Substitutions in a minibinder against 5-hydroxyisourate hydrolase

An exposed β-strand edge offers backbone amides and carbonyls that are already well served by water. A binder has to replace those hydrogen bonds while fitting its side chains to the polar and nonpolar groups around them. That was the problem posed by this site on a fungal (Dikarya) 5-hydroxyisourate hydrolase, approached with an 84-residue minibinder. Every structure and every judgment of binding here came from prediction, with nothing measured.

Target sequence: MSQPSSASQRLETITAHMATTPAEKPPVTCHVLDTTIGRPASDIKCTLLQFPEGKLGIEATADELATGTTNQDGRVTSWSGEKLKLQDGAVYKIRFEVEEYFKRSGQETFFPFVEITFRVRSTQEHYHVPLLLAGWSYSTYRGS

Starting binder: GRPPTLEELALARNEALKRIAPEAVAYGLSIDEEGRVESAIVTFYFRPSRADLERIRREAAERFGVEIEIEYRDAEEERRRRQQ

Computed backbone of the complex, before any changes:
């Protein structure tokens, strides 16, 4: 039986997964796709951190809010601890512990970890943070 | 056919952006509801030559219609100072 291309298969799987996502999702989710092999990157530890108000730049340190681990679809859909509450206008980052992922897959990486920083403009919105990951580069994107 | 998803658009635009700036270590895209790139940013650890910067800006304008943002980060020492 001839199957569609792997790209088409992945898209149908992702679409079906998103369609079954409950309305009670956390205010932040993330997704890691290993772009070298075209597959979700599972079992990556992620930390959600918050910057103190007015403290950005080189000297800034963010405080840990929660941790999560990517599932078999490469997604973090729930976080440790109590229910997350974000603040309007606050700045957050997600730290992705990618080095162990690459080591167990026999790949090299330039990155000890990857971080994506984002601002929450309104806590009425859901924030999804995608990571397109390779050993020596990464990408993120946002839709409007 | 189905319209492409945001992820499909992002993957295709990301591949084009990687060809424009292959030595970048990080890429960022904002994509509107019609699938057009609204903004793009590339990040380098090592500054490209002036000629490469001009080519990158020209090709991003041609491909995406945007003035690409170019970010430089110092080596891994600066990244480590920002860990926490």
């Amino acid at each position: 039986m001839s199957q569609p291309s792997s790209a088409s298969q992945r898209l149908e799987t992702i679409t079906a997964h998103m369609a079954t996502t409950p309305a009670e999702k956390p205010p932040v989710t993330c997704h890691v796709l290993d772009t070298t092999i075209g597959r979700p990157a599972s079992d990556i530890k992620c930390t959600l951190l918050q910057f103190p108000e007015g403290k950005l730049g080189i000297e800034a340190t963010a405080d840990e809010l929660a941790t999560g681990t990517t599932n078999q679809d490469g997604r973090v859909t729930s976080w440790s601890g109590e229910k997350l509450k974000l603040q309007d206008g606050a700045v957050y980052k997600i730290r992705f512990e990618v080095e162990e992922y690459f080591k167990r897959s026999g790949q090299e990486t330039f990155f000890p970890f990857v971080e994506i920083t984002f601002r929450v403009r309104s806590t009425q919105e859901h924030y999804h943070v995608p990571l397109l990951l390779a050993g020596w580069s990464y990408s993120t994107y946002r839709g409007s | 056919g189905r319209p492409p998803t945001l992820e499909e658009l992002a993957l295709a635009r990301n591949e084009a952006l990687k060809r424009i700036a292959p030595e970048a270590v990080a890429y960022g895209l904002s994509i509107d509801e019609e699938g057009r790139v609204e903004s793009a940013i590339v990040t380098f650890y090592f500054r490209p030559s002036r000629a490469d910067l001009e080519r990158i800006r020209r090709e991003a304008a041609e491909r995406f219609g945007v003035e690409i943002e170019i970010e430089y980060r110092d080596a891994e020492e600066e990244r480590r100072r920002r860990q926490q």

In the starting model, the binder's first strand paired through Val25, Tyr27, Leu29 and Ile31 with the target's C-terminal stretch, Tyr138 to Ser144. Its first helix lay against target His31, Leu33, Leu132, Ser139 and Tyr141. Each mutant carried a single binder substitution and was compared with the reference, the best design up to that point.

1. Val25Met, in the first strand, ranked worse. Valine had made a backbone hydrogen bond with target Tyr138. Methionine lost it and rested against target Trp136, with the binder in a different pose. The new nonpolar contact apparently did not make up for the disturbed pairing, and valine stayed.

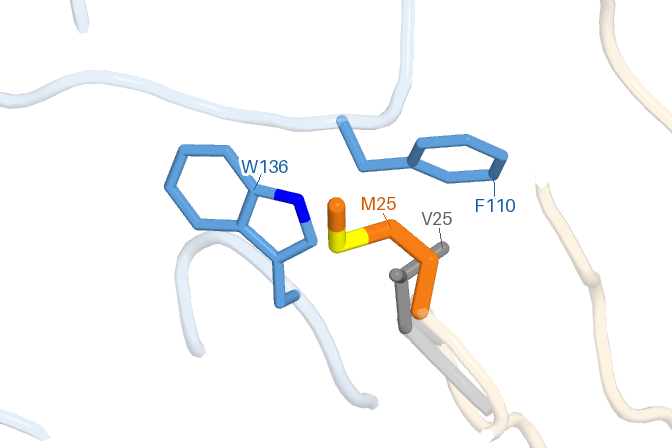
Val25Met near target Phe110 and Trp136, with the old binder overlaid on the new pose, the old side chain gray, the new one orange and target residues blue. In every panel, a dashed line is a polar contact in that particular model; some don't hold up in repeat predictions, and the text doesn't count them.

2. Glu38Ile, in the second strand, was computed to be unfavorable. Glutamate had only grazed target Ser144, whereas isoleucine lay against target Arg142 in an altered pose. A hydrocarbon may be a poorer neighbor than a carboxylate for this polar end of the site. The reference was unchanged.

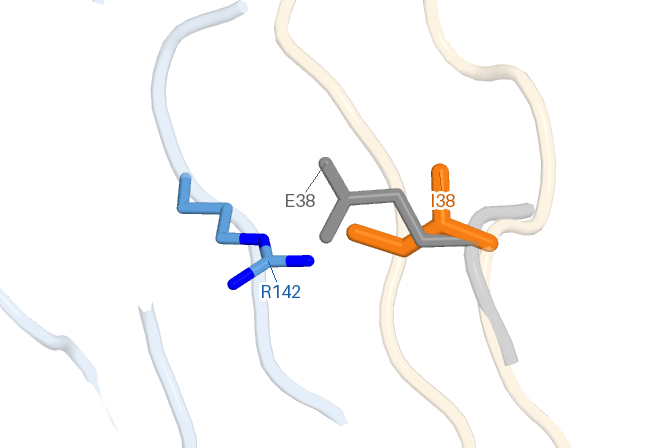
Glu38Ile beside target Arg142, with the old binder overlaid on the new pose.

3. Asn14Met, in the first helix, was predicted to diminish binding sharply. Asparagine had both touched target Leu132 and hydrogen-bonded to Ser139, and the mutant could not be placed reliably. Methionine has no amide to offer the serine hydroxyl, a likely reason for the loss. Asparagine was retained.

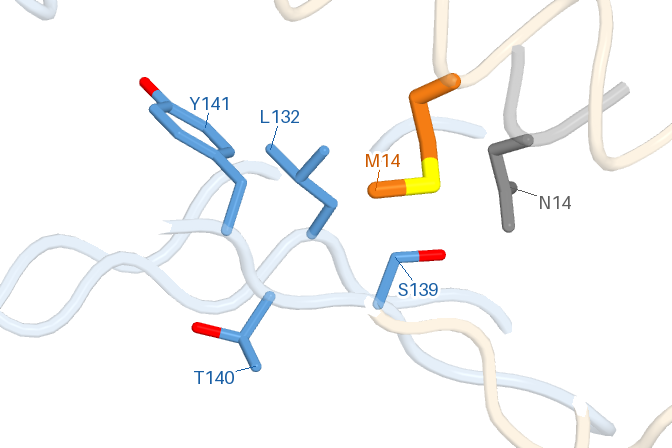
Asn14Met with target Leu132, Ser139, Thr140 and Tyr141.

4. Thr5Leu ranked far worse and was dropped. This loop threonine had no persistent contact with the target, yet leucine left the docking uncertain. Contacts did not explain the result, though a threonine just ahead of a helix often caps it, which leucine cannot do.

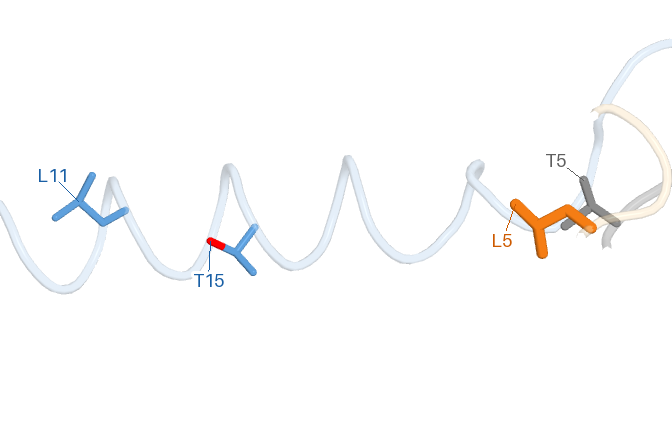
Thr5Leu with target Leu11 and Thr15.

5. With Glu7Asp, in the first helix, the modelled interaction got much weaker. Glutamate had hydrogen-bonded to target His31, and the mutant had no dependable binding mode. Aspartate keeps the charge but is shorter and less suited to helices, either of which may have mattered. Glutamate stayed.

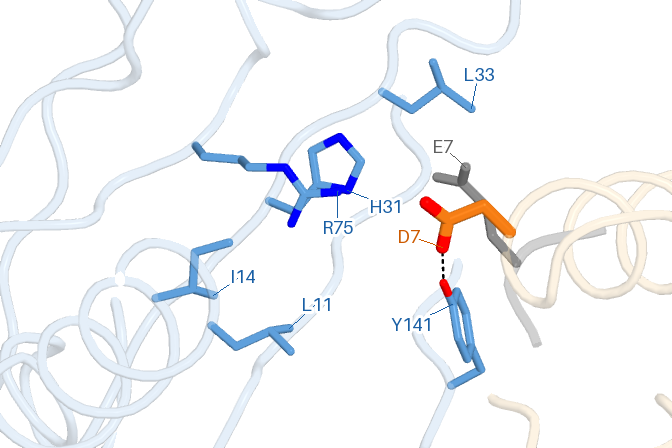
Glu7Asp among target residues including His31, Leu33, Arg75 and Tyr141.

6. Asp32Glu, in the loop after the first strand, ranked worse and was set aside. A glancing contact with target Ser144 gave way to an equally faint one with Arg142, and the pose shifted. The longer acid found no firm partner, but such marginal contacts said little about the cause.

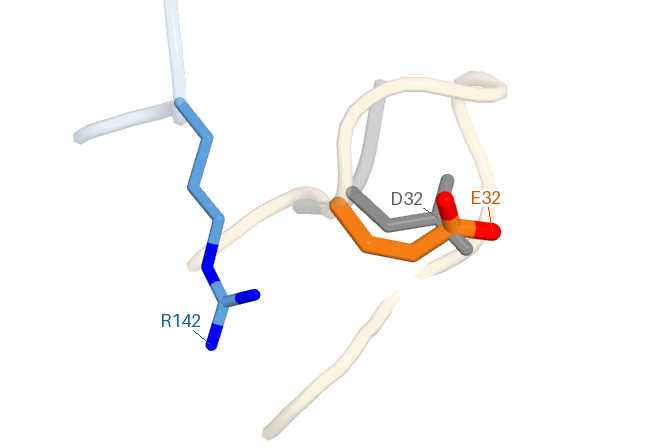
Asp32Glu near target Arg142, with the old binder overlaid on the new pose.

7. Tyr27Val, in the middle of the pairing strand, was computed to be strongly unfavorable. Tyrosine had lain against target Ser139 while its backbone bonded to Tyr138 and Thr140. With valine, no trustworthy pose emerged. Although valine generally suits strands, its branched hydrocarbon may have been a poor match for the serine. It was not kept.

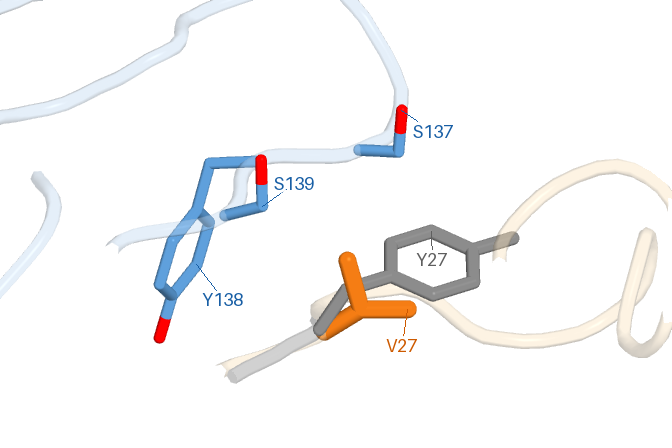
Tyr27Val opposite target Ser137, Tyr138 and Ser139.

8. Gly28Glu, at the next strand position, was predicted to boost binding. Glycine had scarcely reached target Thr140, whereas glutamate sat against it. Adding a side chain plausibly filled space across the paired strands and steadied the backbone, since glycine is a poor strand former. This mutant became the reference.

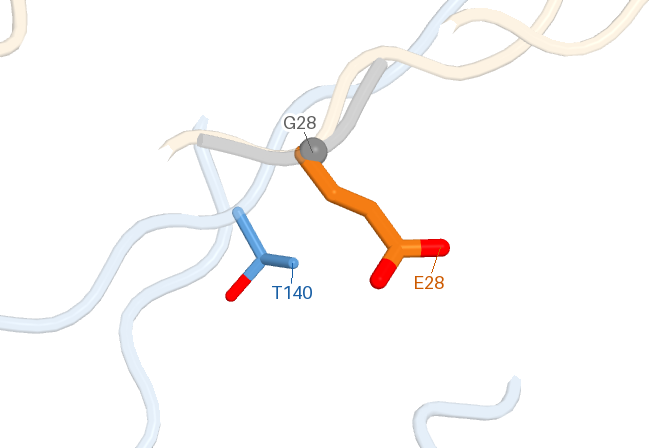
Gly28Glu beside target Thr140.

9. Tyr27Gln ranked far worse. Like tyrosine, glutamine kept the backbone bonds to target Tyr138 and Thr140 and the contact with Ser139, so the contacts offered no explanation. Its amide gained no hydrogen bond to the serine, and the reference stood.

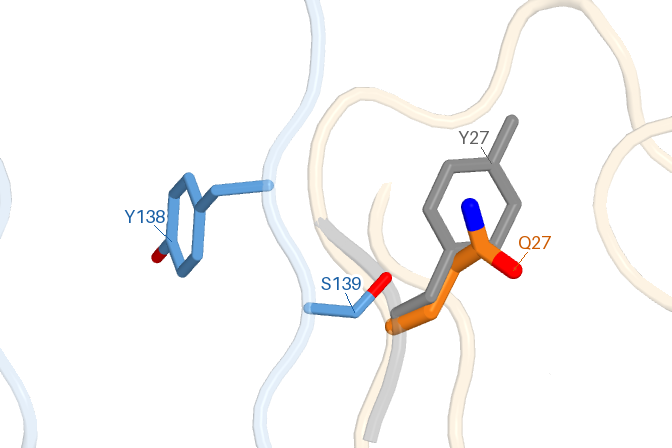
Tyr27Gln with target Tyr138 and Ser139, the old binder overlaid on the new pose.

10. With Tyr27Asn, the modelled interaction got stronger. Asparagine preserved tyrosine's contacts and added a hydrogen bond to target Ser139. One methylene shorter than glutamine, it seemed to place its amide at a suitable distance from the hydroxyl. Elsewhere, a like-charge approach between binder Arg81 and target Lys93 disappeared, which may also have helped. Asn27 was carried forward.

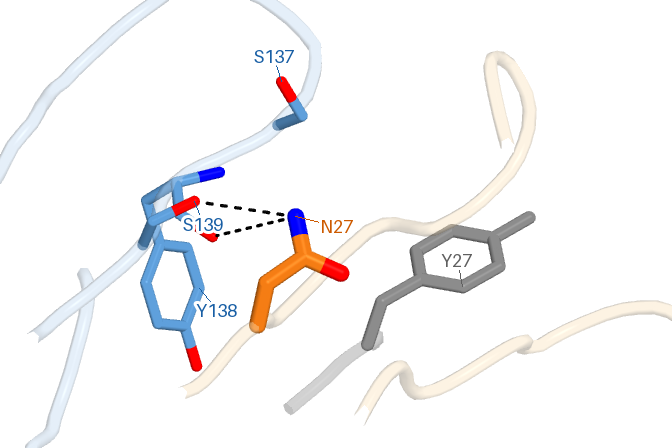
Tyr27Asn opposite target Ser137, Tyr138 and Ser139.

11. Ile31Thr, at the end of the first strand, was predicted to diminish binding severely. Isoleucine had made backbone hydrogen bonds with target Arg142 and Ser144, while the mutant's placement was unreliable. Threonine has the same backbone and branching, so isoleucine's nonpolar bulk may have been what held this end in position. Isoleucine remained.

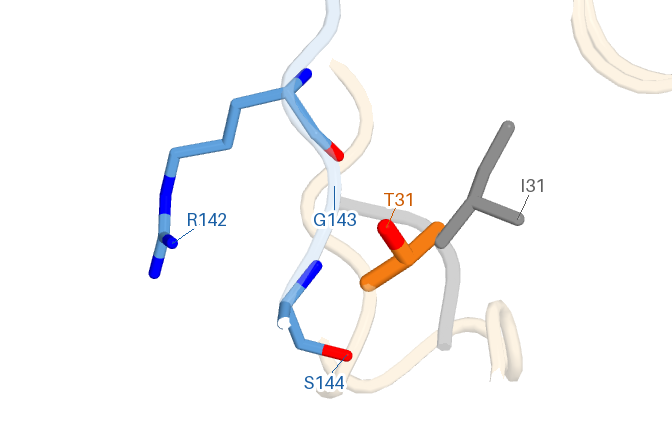
Ile31Thr by target Arg142, Gly143 and Ser144, with the mutant overlaid on the earlier pose.

12. Glu7Thr ranked about level with the reference. Glutamate, which in this background lay against target Leu33, was replaced by a threonine that hydrogen-bonded to Tyr141. One contact seemed to offset the other, suggesting that neither charge nor length was essential here. The substitution was not adopted.

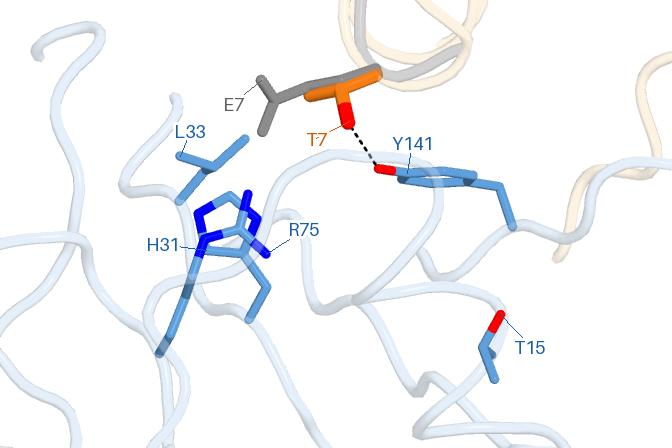
Glu7Thr among target residues including His31, Leu33 and Tyr141.

13. Glu28Asp was computed to be unfavorable. Aspartate kept the contact with target Thr140 and formed a salt bridge with Arg142. Binder Glu7 also gained a hydrogen bond to target His31, and binder Arg81 met target Ile58. These additions did not account for the decline, which might reflect aspartate's low strand propensity, a trait shared with glycine. Glu28 stayed.

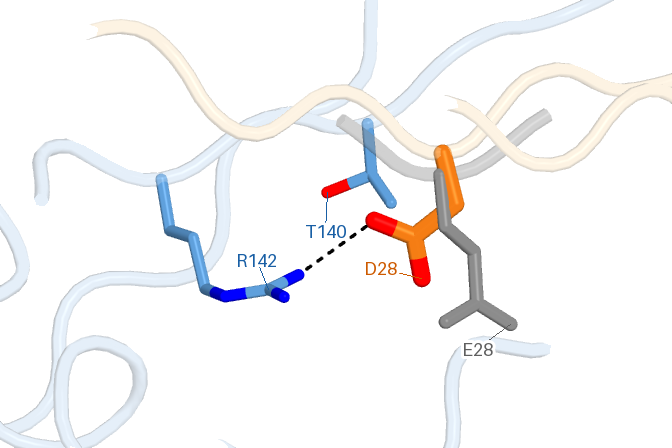
Glu28Asp with target Thr140 and Arg142.

14. Glu7His ranked far worse and was discarded. Glutamate's contact with target Leu33 gave way to a complex too uncertain to interpret. The rigid ring may have fitted poorly where threonine was tolerated, although size alone could not explain the earlier aspartate result.

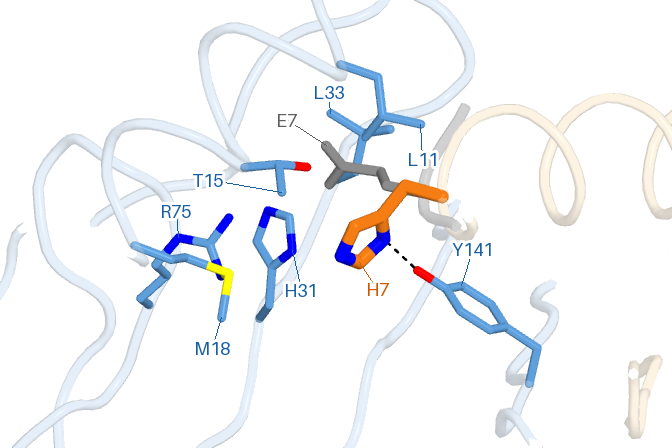
Glu7His among target residues including His31, Leu33, Arg75 and Tyr141.

15. Arg80Lys, in the third helix, left predicted binding essentially unchanged. Neither side chain held a lasting target contact, and the positive charge was conserved. The hydrogen bond from binder Glu7 to target His31 reappeared without evident benefit. Arginine was kept.

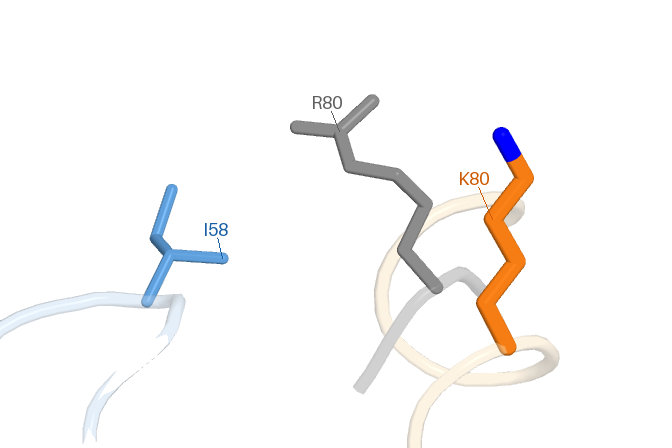
Arg80Lys with target Ile58.

16. Val25Met, now alongside Asn27 and Glu28, ranked better. Valine had touched target Phe111. Methionine reached Phe110, Phe111 and Trp136, and this time kept the backbone bond to Tyr138. Binder Phe46 also met target Phe110. A flexible thioether side chain suits an aromatic cluster, and the contrast with the first mutant suggested that the revised strand let it settle there without losing the pairing. This became the reference.

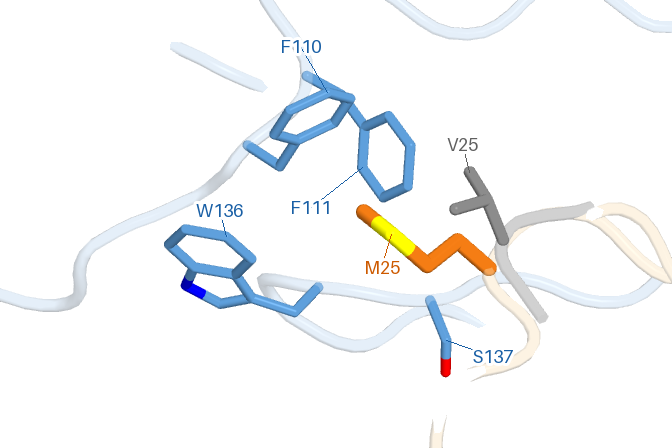
Val25Met with target Phe110, Phe111, Trp136 and Ser137.

17. Ala40Leu, in the second strand, was predicted to boost binding. Neither residue made a sustained target contact, so the interface gave no direct reason. Leucine may have improved packing within the binder and so supported its binding face. It was carried forward.

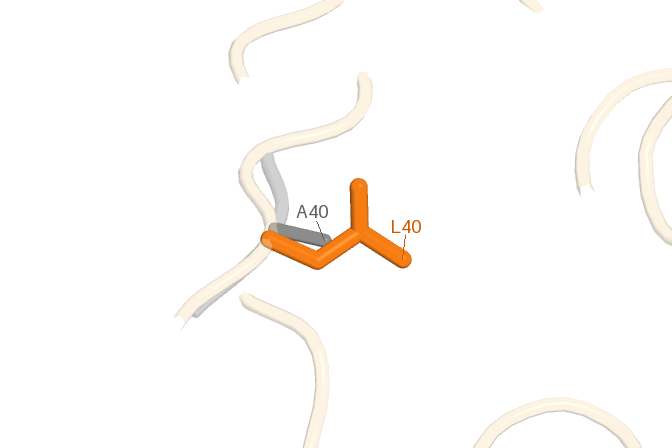
Ala40Leu, with no target residue close enough to be drawn.

18. Asn14Met, in this later background, made the modelled interaction much weaker. Methionine touched target Ser139 but lost the hydrogen bond to it and the contact with Leu132. Binder Leu6 came away from target Tyr141 and Gly143, and binder Leu11 from target Leu33. New contacts from binder Glu7 and Leu29 to Tyr141 did not compensate. The asparagine probably helped seat the whole helix, and it was retained.

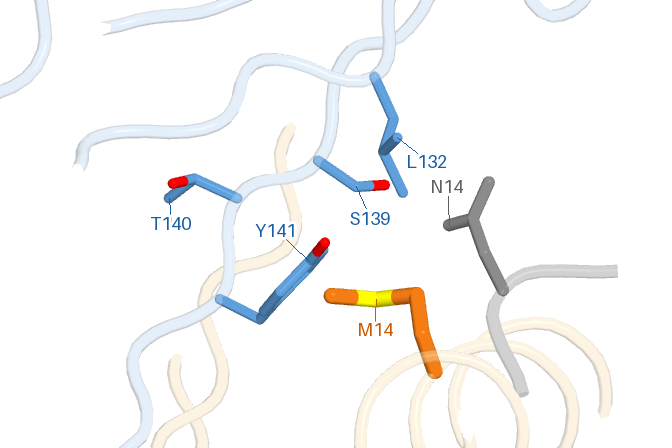
Asn14Met with target Leu132, Ser139, Thr140 and Tyr141.

The best design overall was mutant 17, combining Val25Met, Tyr27Asn, Gly28Glu and Ala40Leu. It ranked far better than the start, and its interface was predicted with confidence.

Final binder: GRPPTLEELALARNEALKRIAPEAMANELSIDEEGRVESLIVTFYFRPSRADLERIRREAAERFGVEIEIEYRDAEEERRRRQQ

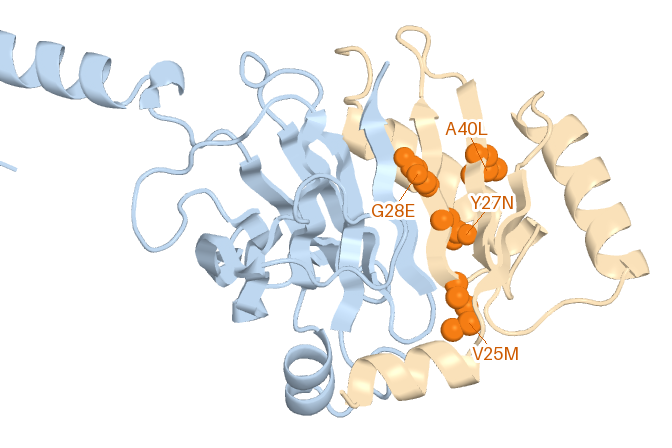
The final complex, with the target pale blue, the binder pale orange and side chains that differ from the start shown as orange spheres.

The predictions favored a binder strand paired with target Tyr138, Thr140, Arg142 and Ser144 through the backbone of positions 25, 27, 29 and 31. They favored short amides at binder positions 14 and 27, both hydrogen-bonded to target Ser139, and glutamate at 28, which lay on Thr140 and in the final model formed a salt bridge with Arg142. Nonpolar side chains covered the flanks: binder Leu6 and Ala10 on target Tyr141, binder Leu11 on target Leu33 and Leu132, and binder Met25, Tyr45 and Phe46 on the aromatic patch around target Phe110. Methionine at 25 was favored only with Asn27 and Glu28 present, and leucine at 40 without any steady target contact.

The models argued against methionine at binder position 14, valine or glutamine at 27, aspartate at 28, threonine at 31, and aspartate or histidine at 7. They also disfavored replacing peripheral Thr5 with leucine, Asp32 with glutamate or Glu38 with isoleucine. Overall, they favored side chains that fitted their target neighbors while leaving the strand pairing and the seating of the helix intact.